# Side-chain recognition between a minibinder and a response regulator receiver protein

The target was a response regulator receiver protein from Nostocales, and the sequence used may represent one domain of it.

Target sequence: MNGQPLILVVEENIHNLELLNFHLKTLHYSCICAKQGIKALIVAQTHQPDLIILDMMISDISGGQVIDYLKREKKTAKIPVIAAIPWYLEQNSERLFLTGINGYLTKPYNLKKLELLLSCHLTQLNSSSLL

Starting binder, 70 residues: MTEKEKEILAALKLHDKLAAKQMKAFQDFLRKAKADGGNAKKHKKQFLKKYDEIYEEVEKVQAWLLKNMN

Predicted complex (target, then binder):
């Protein structure tokens, strides 16, 4: 029996954040929102989300720096990260996987693709947690 | 500015307009759901349908831009 997974959403644009928060809640996920990379790191450490949706275009620190900090810390290193990137950077997404992300979305968001990515990685997370 | 450059700029403007239209659809849904209290499910279904329809147009503009900006 699966508990309600906790998703950390890191998104600086308030309208995108509201859209994601609403949609995730209607899909029966718990959601914590952060507008800044520093806050995202604090929340990841303290709340141990099951998955992070990270806007790579945040302005306080780079998305790459957020990923680096998450991967350095044992408590957060295994949390799956779905990167949100501008649509025009999708052709370069192969290099993004070298940072250690687990998937990506382009903006504007495809809400159906978001649902599929969450199902895939949260199902994988639940299987891994049995070990 | 060349005719191709004018076409690219028009497509970028259209992309921005479509993205704004998607977000307006979400804001309209929030307003209607708040006002109607008891029929939020109907308004949610209408919103998701409209969002997906606009997203299909967004994808077409993105595909054209990717082909024509290189």

The site on the target comprised a helical face bearing H15, E18, L19, F22 and T26, a stretch running from K107 to K112, and a patch around W87. The binder addressed it with two helices. All structures and binding outcomes described here came from prediction, and none was measured.

Each variant was made from the baseline, the best design up to that point, and compared with it. Substitutions always refer to the binder.

## Q62F

According to the structural model, Q62F greatly decreased binding. The original glutamine, on the binder's second helix, lay against target W87. With phenylalanine there, the binder could not be placed reliably, so no new contacts could be read. A bulky ring may have been hard to accommodate beside the target's indole. The starting design remained the baseline.

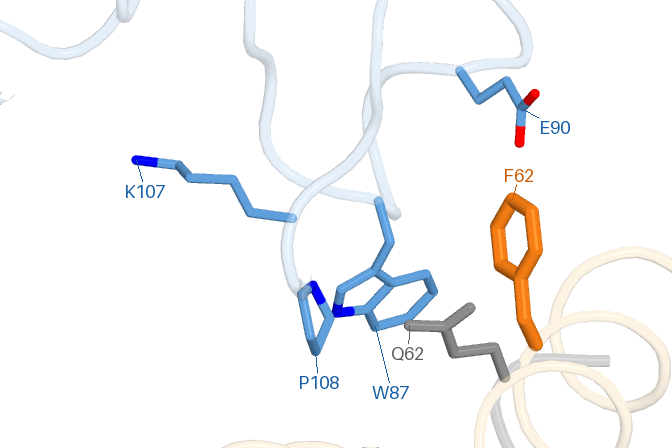
Q62F is shown with the old side chain in gray, the new one in orange, and target W87, E90, K107 and P108 in blue. Throughout, dashed lines are the polar contacts of just the one model drawn; a bond that most other predictions lack is treated as absent in the text.

## H15F+Q27I+E59Q

In the H15F+Q27I+E59Q variant, the binder's predicted hold on the target was far weaker. Binder H15, on the first helix, had rested against target W87 and P108, while binder Q27 grazed target H15 and E18, and binder E59 grazed target N110. The variant had no dependable binding geometry. It replaced two polar side chains with hydrophobic ones and removed a charge, but the loss could not be assigned to any one change. None was kept.

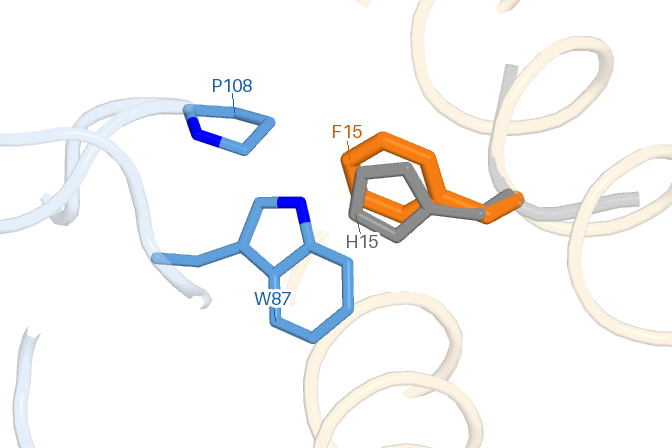
H15F is shown with target W87 and P108.

## F26Y

Computed against the baseline, F26Y was strongly negative for binding. Binder F26, on the first helix, nestled against target E18, L19 and F22. Tyrosine added only a hydroxyl, yet left the binder's placement uncertain. A plausible inference was that the ring occupied a close-fitting site with neither room nor a hydrogen-bond partner for that group. Phenylalanine was retained.

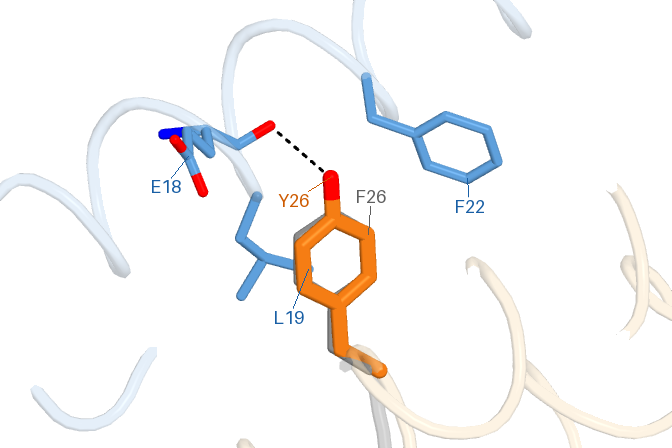
F26Y is shown with target E18, L19 and F22.

## M23I+Y51E+N70H

With M23I+Y51E+N70H, the binder was predicted to grip the target less well. Binder Y51, on the second helix, had contacted target L19 and L111 and hydrogen-bonded to the backbone of target Y109. Glutamate kept only the L111 contact. Binder I23 still met target H15, and binder H70 remained marginal to target Q91.

Hydrogen bonds appeared elsewhere, including one from binder Q22 to the target Y109 backbone, but did not make up the difference. Placing a charge where a ring had covered leucines was the likeliest cost, although this variant did not isolate it. The baseline stood.

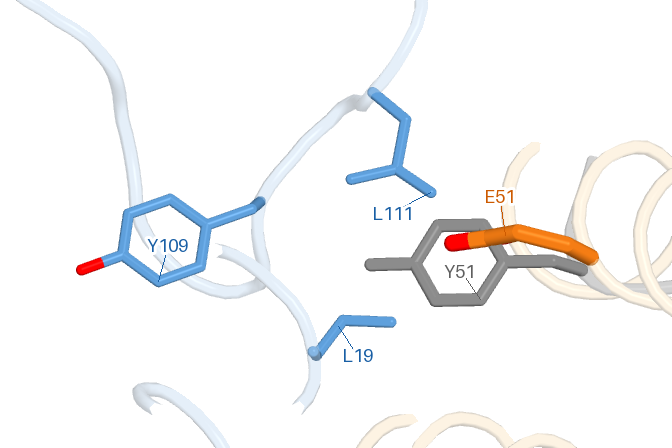
Y51E is shown with target L19, Y109 and L111.

## M23H

When M23H was modelled, it appeared to leave binding essentially unaffected. Like the methionine it replaced on the first helix, the histidine lay against target H15, and it added a hydrogen bond to that residue. Such a bond may merely have repaid the cost of stripping water from the two rings. The substitution was not carried forward.

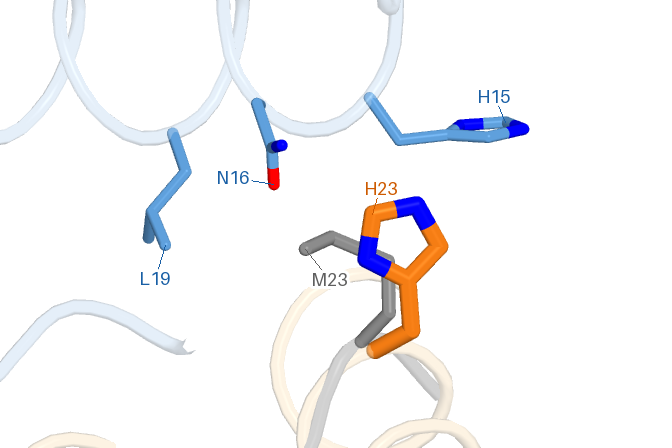
M23H is shown with target H15, N16 and L19.

## L48H

The L48H variant was expected to bind on par with the baseline. Both side chains at this second-helix position only brushed target H23 and L111, which suggested a peripheral location tolerant of added polarity. A new hydrogen bond between binder H15 and target W87 brought no evident advantage, and leucine stayed.

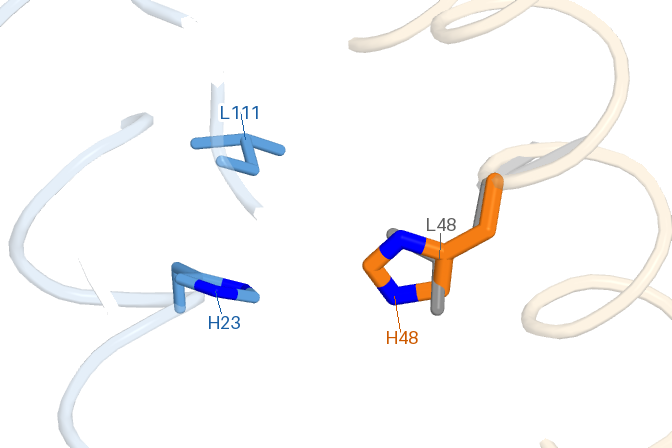
L48H is shown with target H23 and L111.

## H15W

According to the structural model, H15W decreased binding. Tryptophan contacted target W87 and P108 just as histidine had, and binder K44 and F47 gained contact with target F22, so the contacts did not explain the decline. Together with the earlier variant containing H15F, the result hinted that a small, polar ring suited this position better than a larger, more hydrophobic one. Histidine was retained.

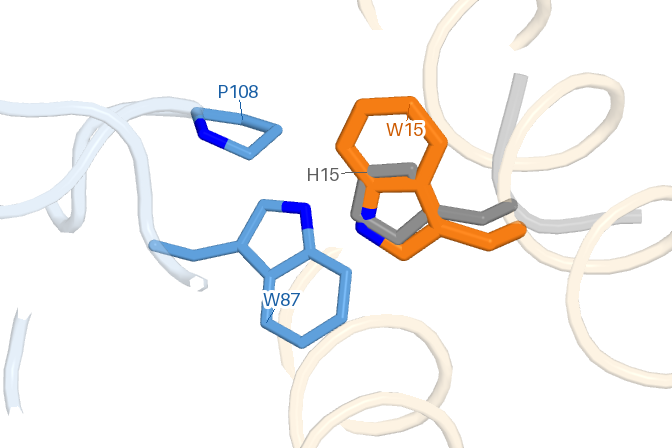
H15W is shown with target W87 and P108.

## M23G+K44G+Y55F

In the M23G+K44G+Y55F variant, the binder's modelled hold was weaker. Glycine at binder position 23 gave up the contact with target H15, and glycine at 44 left target T26 and scarcely reached target F22. Binder F55 kept the tyrosine's contacts with target Y109 and N110 and added P108. Since glycine removes packing surface and tends to destabilize helices, the glycines were the more likely causes, though neither was tested alone. The set was discarded.

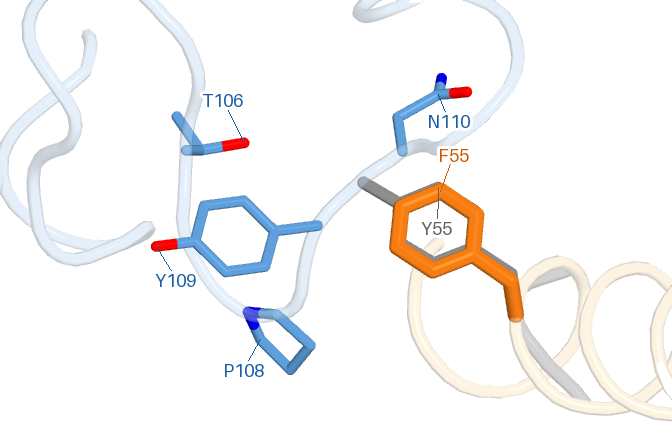
Y55F is shown with target T106, P108, Y109 and N110.

## D52W

Computed against the baseline, D52W was roughly neutral for binding. Binder D52, on the second helix, had formed a salt bridge with target K112. Tryptophan lost that pairing but lay against both K112 and target N110. Either the added surface offset the loss or the bridge contributed little, as is common for exposed ion pairs. The baseline was unchanged.

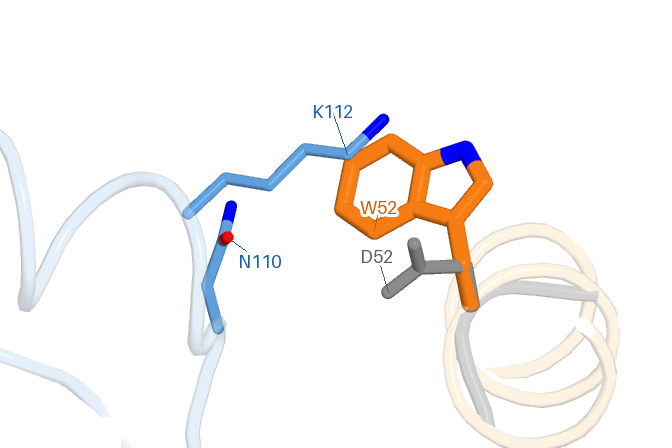
D52W is shown with target N110 and K112.

## Q22L+G38K+K44E

With Q22L+G38K+K44E, the binder was predicted to grip the target about as well as before. Binder L22 settled against target P108, which glutamine had hardly reached, while binder K38, in a loop, made no lasting contact. Binder E44 kept target T26 and added F22 despite the reversed charge. Target P108 also gained packing and a backbone hydrogen bond from binder Y55 but lost binder V58. Contacts seemed to have been redistributed without net benefit, and the set was not kept.

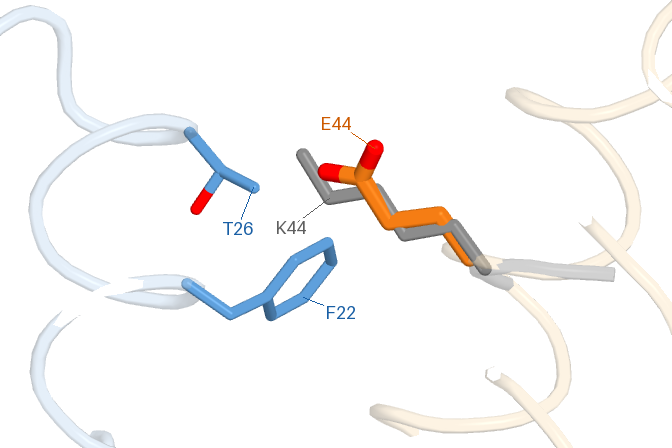
K44E is shown with target F22 and T26.

## N70L

When N70L was modelled, it appeared to make little difference to binding. The binder's terminal asparagine had only skimmed target Q91, and leucine skimmed target Y88 as well. A hydrophobic group at a chain end probably buried too little surface to matter. Asparagine remained.

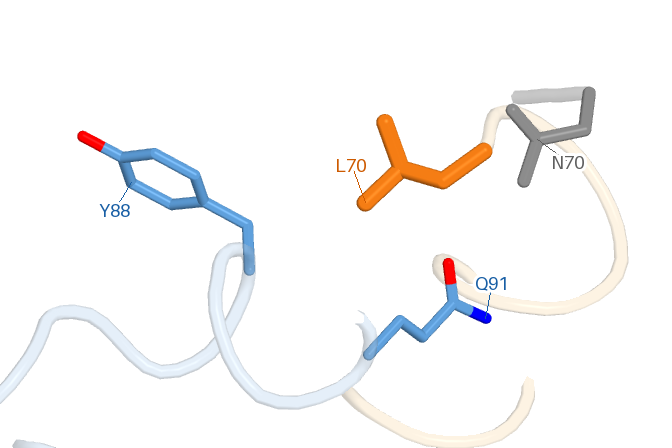
N70L is shown with target Y88 and Q91.

## Q27Y

The Q27Y variant was expected to bind more strongly than the baseline. Glutamine, on the first helix, had made only glancing contact with target H15 and E18. Tyrosine packed against both and hydrogen-bonded to both. Its longer, rigid side chain apparently spanned the gap, offering a flat surface and a hydroxyl able to donate and accept hydrogen bonds. This variant became the baseline.

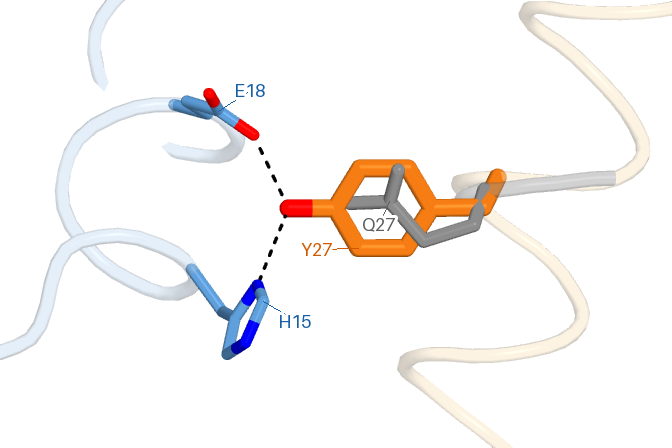
Q27Y is shown with target H15 and E18.

## Q62E

According to the structural model, Q62E increased binding. Glutamate rested on target W87 as glutamine had, so the contacts alone did not account for the gain. Unlike phenylalanine, it preserved the original shape, and its charge may have been attracted to nearby target K107, although no salt bridge was seen. Q62E joined Q27Y in the baseline.

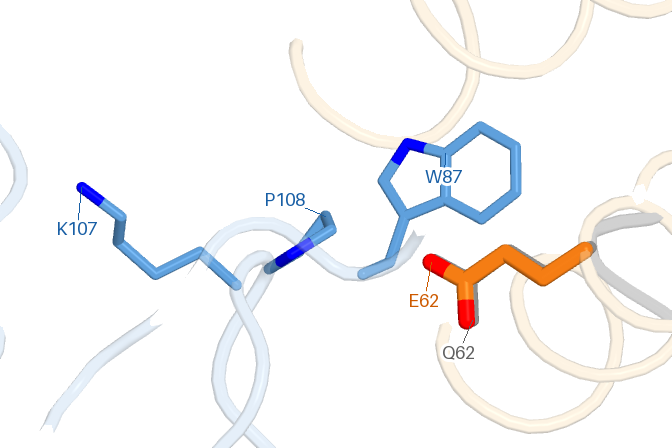
Q62E is shown with target W87, K107 and P108.

## K44L+D52N+Y55H

In the K44L+D52N+Y55H variant, the binder's predicted hold was stronger. All three positions lay on the second helix. Binder L44 kept target T26 and added F22, a natural partner for an aliphatic side chain. Binder N52 stayed against target K112 without the salt bridge. Binder H55 retained target N110, gained P108, and exchanged packing on target Y109 for a hydrogen bond to its backbone. Binder E59 also formed a hydrogen bond to target N110.

Better hydrophobic coverage and a closer polar fit to the target loop could both have helped, but their shares could not be separated. All three substitutions entered the baseline.

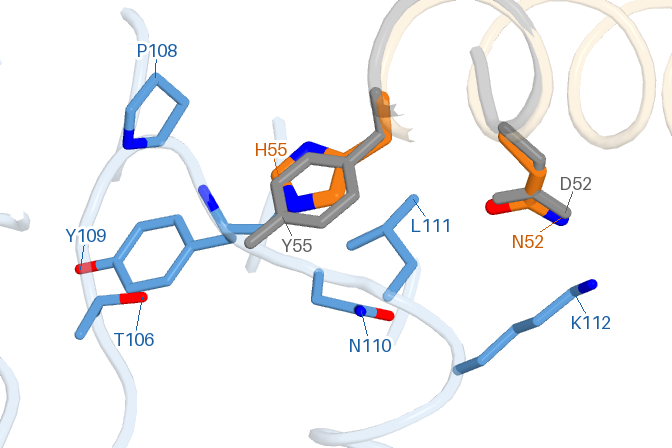
Y55H and D52N are shown with target P108, Y109, N110 and K112.

## Y27N+F29Q+E62V

Computed against the baseline, Y27N+F29Q+E62V was strongly negative for binding. The short asparagine lost the packing and hydrogen bonds that binder Y27 had made with target H15 and E18. Binder Q29 still touched target F22, but with a polar amide in place of an aromatic ring, and binder V62 still touched target W87, but without a charge. Removing two individually favorable residues probably explained much of the decline, which new contacts from binder L12, H15 and F47 did not offset. The set was rejected.

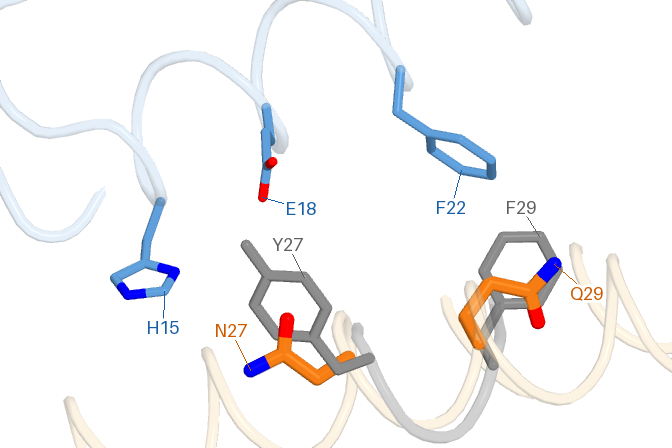
Y27N and F29Q are shown with target H15, E18 and F22.

## Y51I

With Y51I, the binder was predicted to grip the target less firmly. Isoleucine kept target L111 but lost target L19 and the hydrogen bond to the target Y109 backbone. Binder H55 also traded its packing on target P108 for a backbone hydrogen bond. This single substitution suggested that hydrophobicity was insufficient at position 51, and that tyrosine's reach, its hydroxyl or both mattered. Tyrosine was retained.

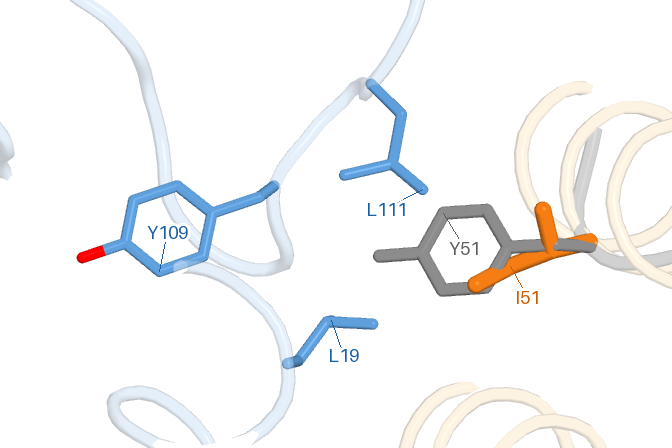
Y51I is shown with target L19, Y109 and L111.

## L44G+Y51Q+L66K

When L44G+Y51Q+L66K was modelled, it appeared to impair binding severely. Binder G44 lost target F22 and T26, and binder Q51 kept only target L111. Binder K66 preserved leucine's contact with target W87 and added a salt bridge to target E90.

Contacts along the target loop also shifted. Binder H55 hydrogen-bonded to the backbone of target P108 instead of packing on it, and binder Q22 replaced H55 at the target Y109 backbone. The combined losses at positions 44 and 51 plausibly outweighed any benefit from the new ion pair. The baseline stood.

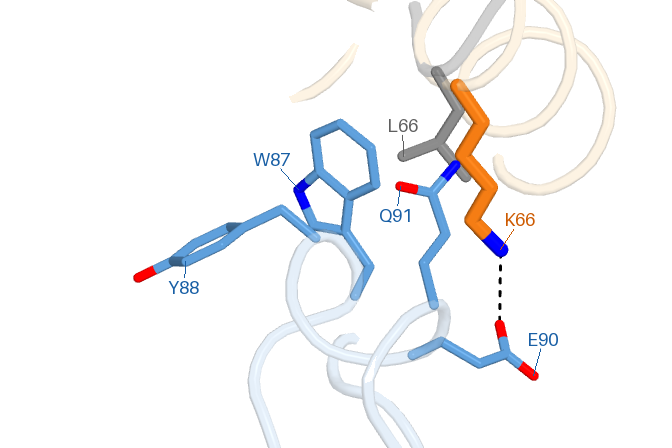
L66K is shown with target W87, Y88, E90 and Q91.

## The design carrying Q27Y+K44L+D52N+Y55H+Q62E

The highest-ranked design carried Q27Y+K44L+D52N+Y55H+Q62E. It was predicted to bind far better than the starting design, and its interface was modelled with confidence.

Final sequence: MTEKEKEILAALKLHDKLAAKQMKAFYDFLRKAKADGGNAKKHLKQFLKKYNEIHEEVEKVEAWLLKNMN

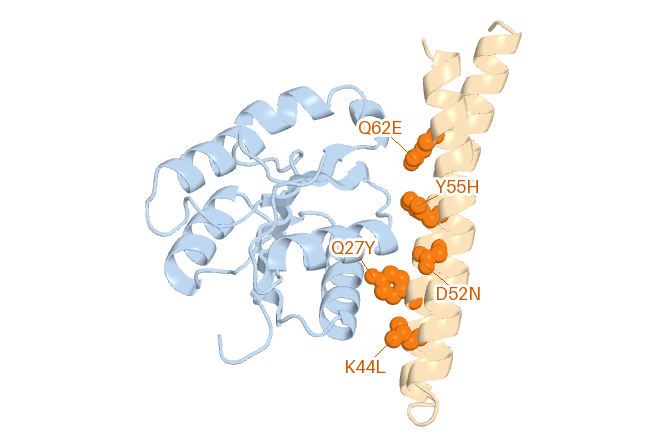
The whole final complex is shown with the target in pale blue, the binder in pale orange, and the side chains that differ from the start as orange spheres.

## What the target asked of a binder

Against the target's helical face, the predictions favored phenylalanine at binder position 26 and a tyrosine at 27 that could reach target H15 and E18. Binder F29, L30 and L44 supplied hydrophobic cover for target F22. Along the target loop, they favored side chains that combined packing with hydrogen bonds to the Y109 backbone: tyrosine at binder position 51 and, as part of a combined change, histidine at 55. Around target W87, they favored histidine at binder position 15 and glutamate at 62, accompanied by binder L65 and L66.

The predictions disfavored a hydroxyl on binder F26, larger rings at 15 or 62, and shorter side chains at 51. Glycine at binder positions 23 or 44 appeared only in variants predicted to bind more weakly. Binder positions 48, 52 and 70 tolerated the substitutions tried, and the salt bridge to target K112 appeared dispensable.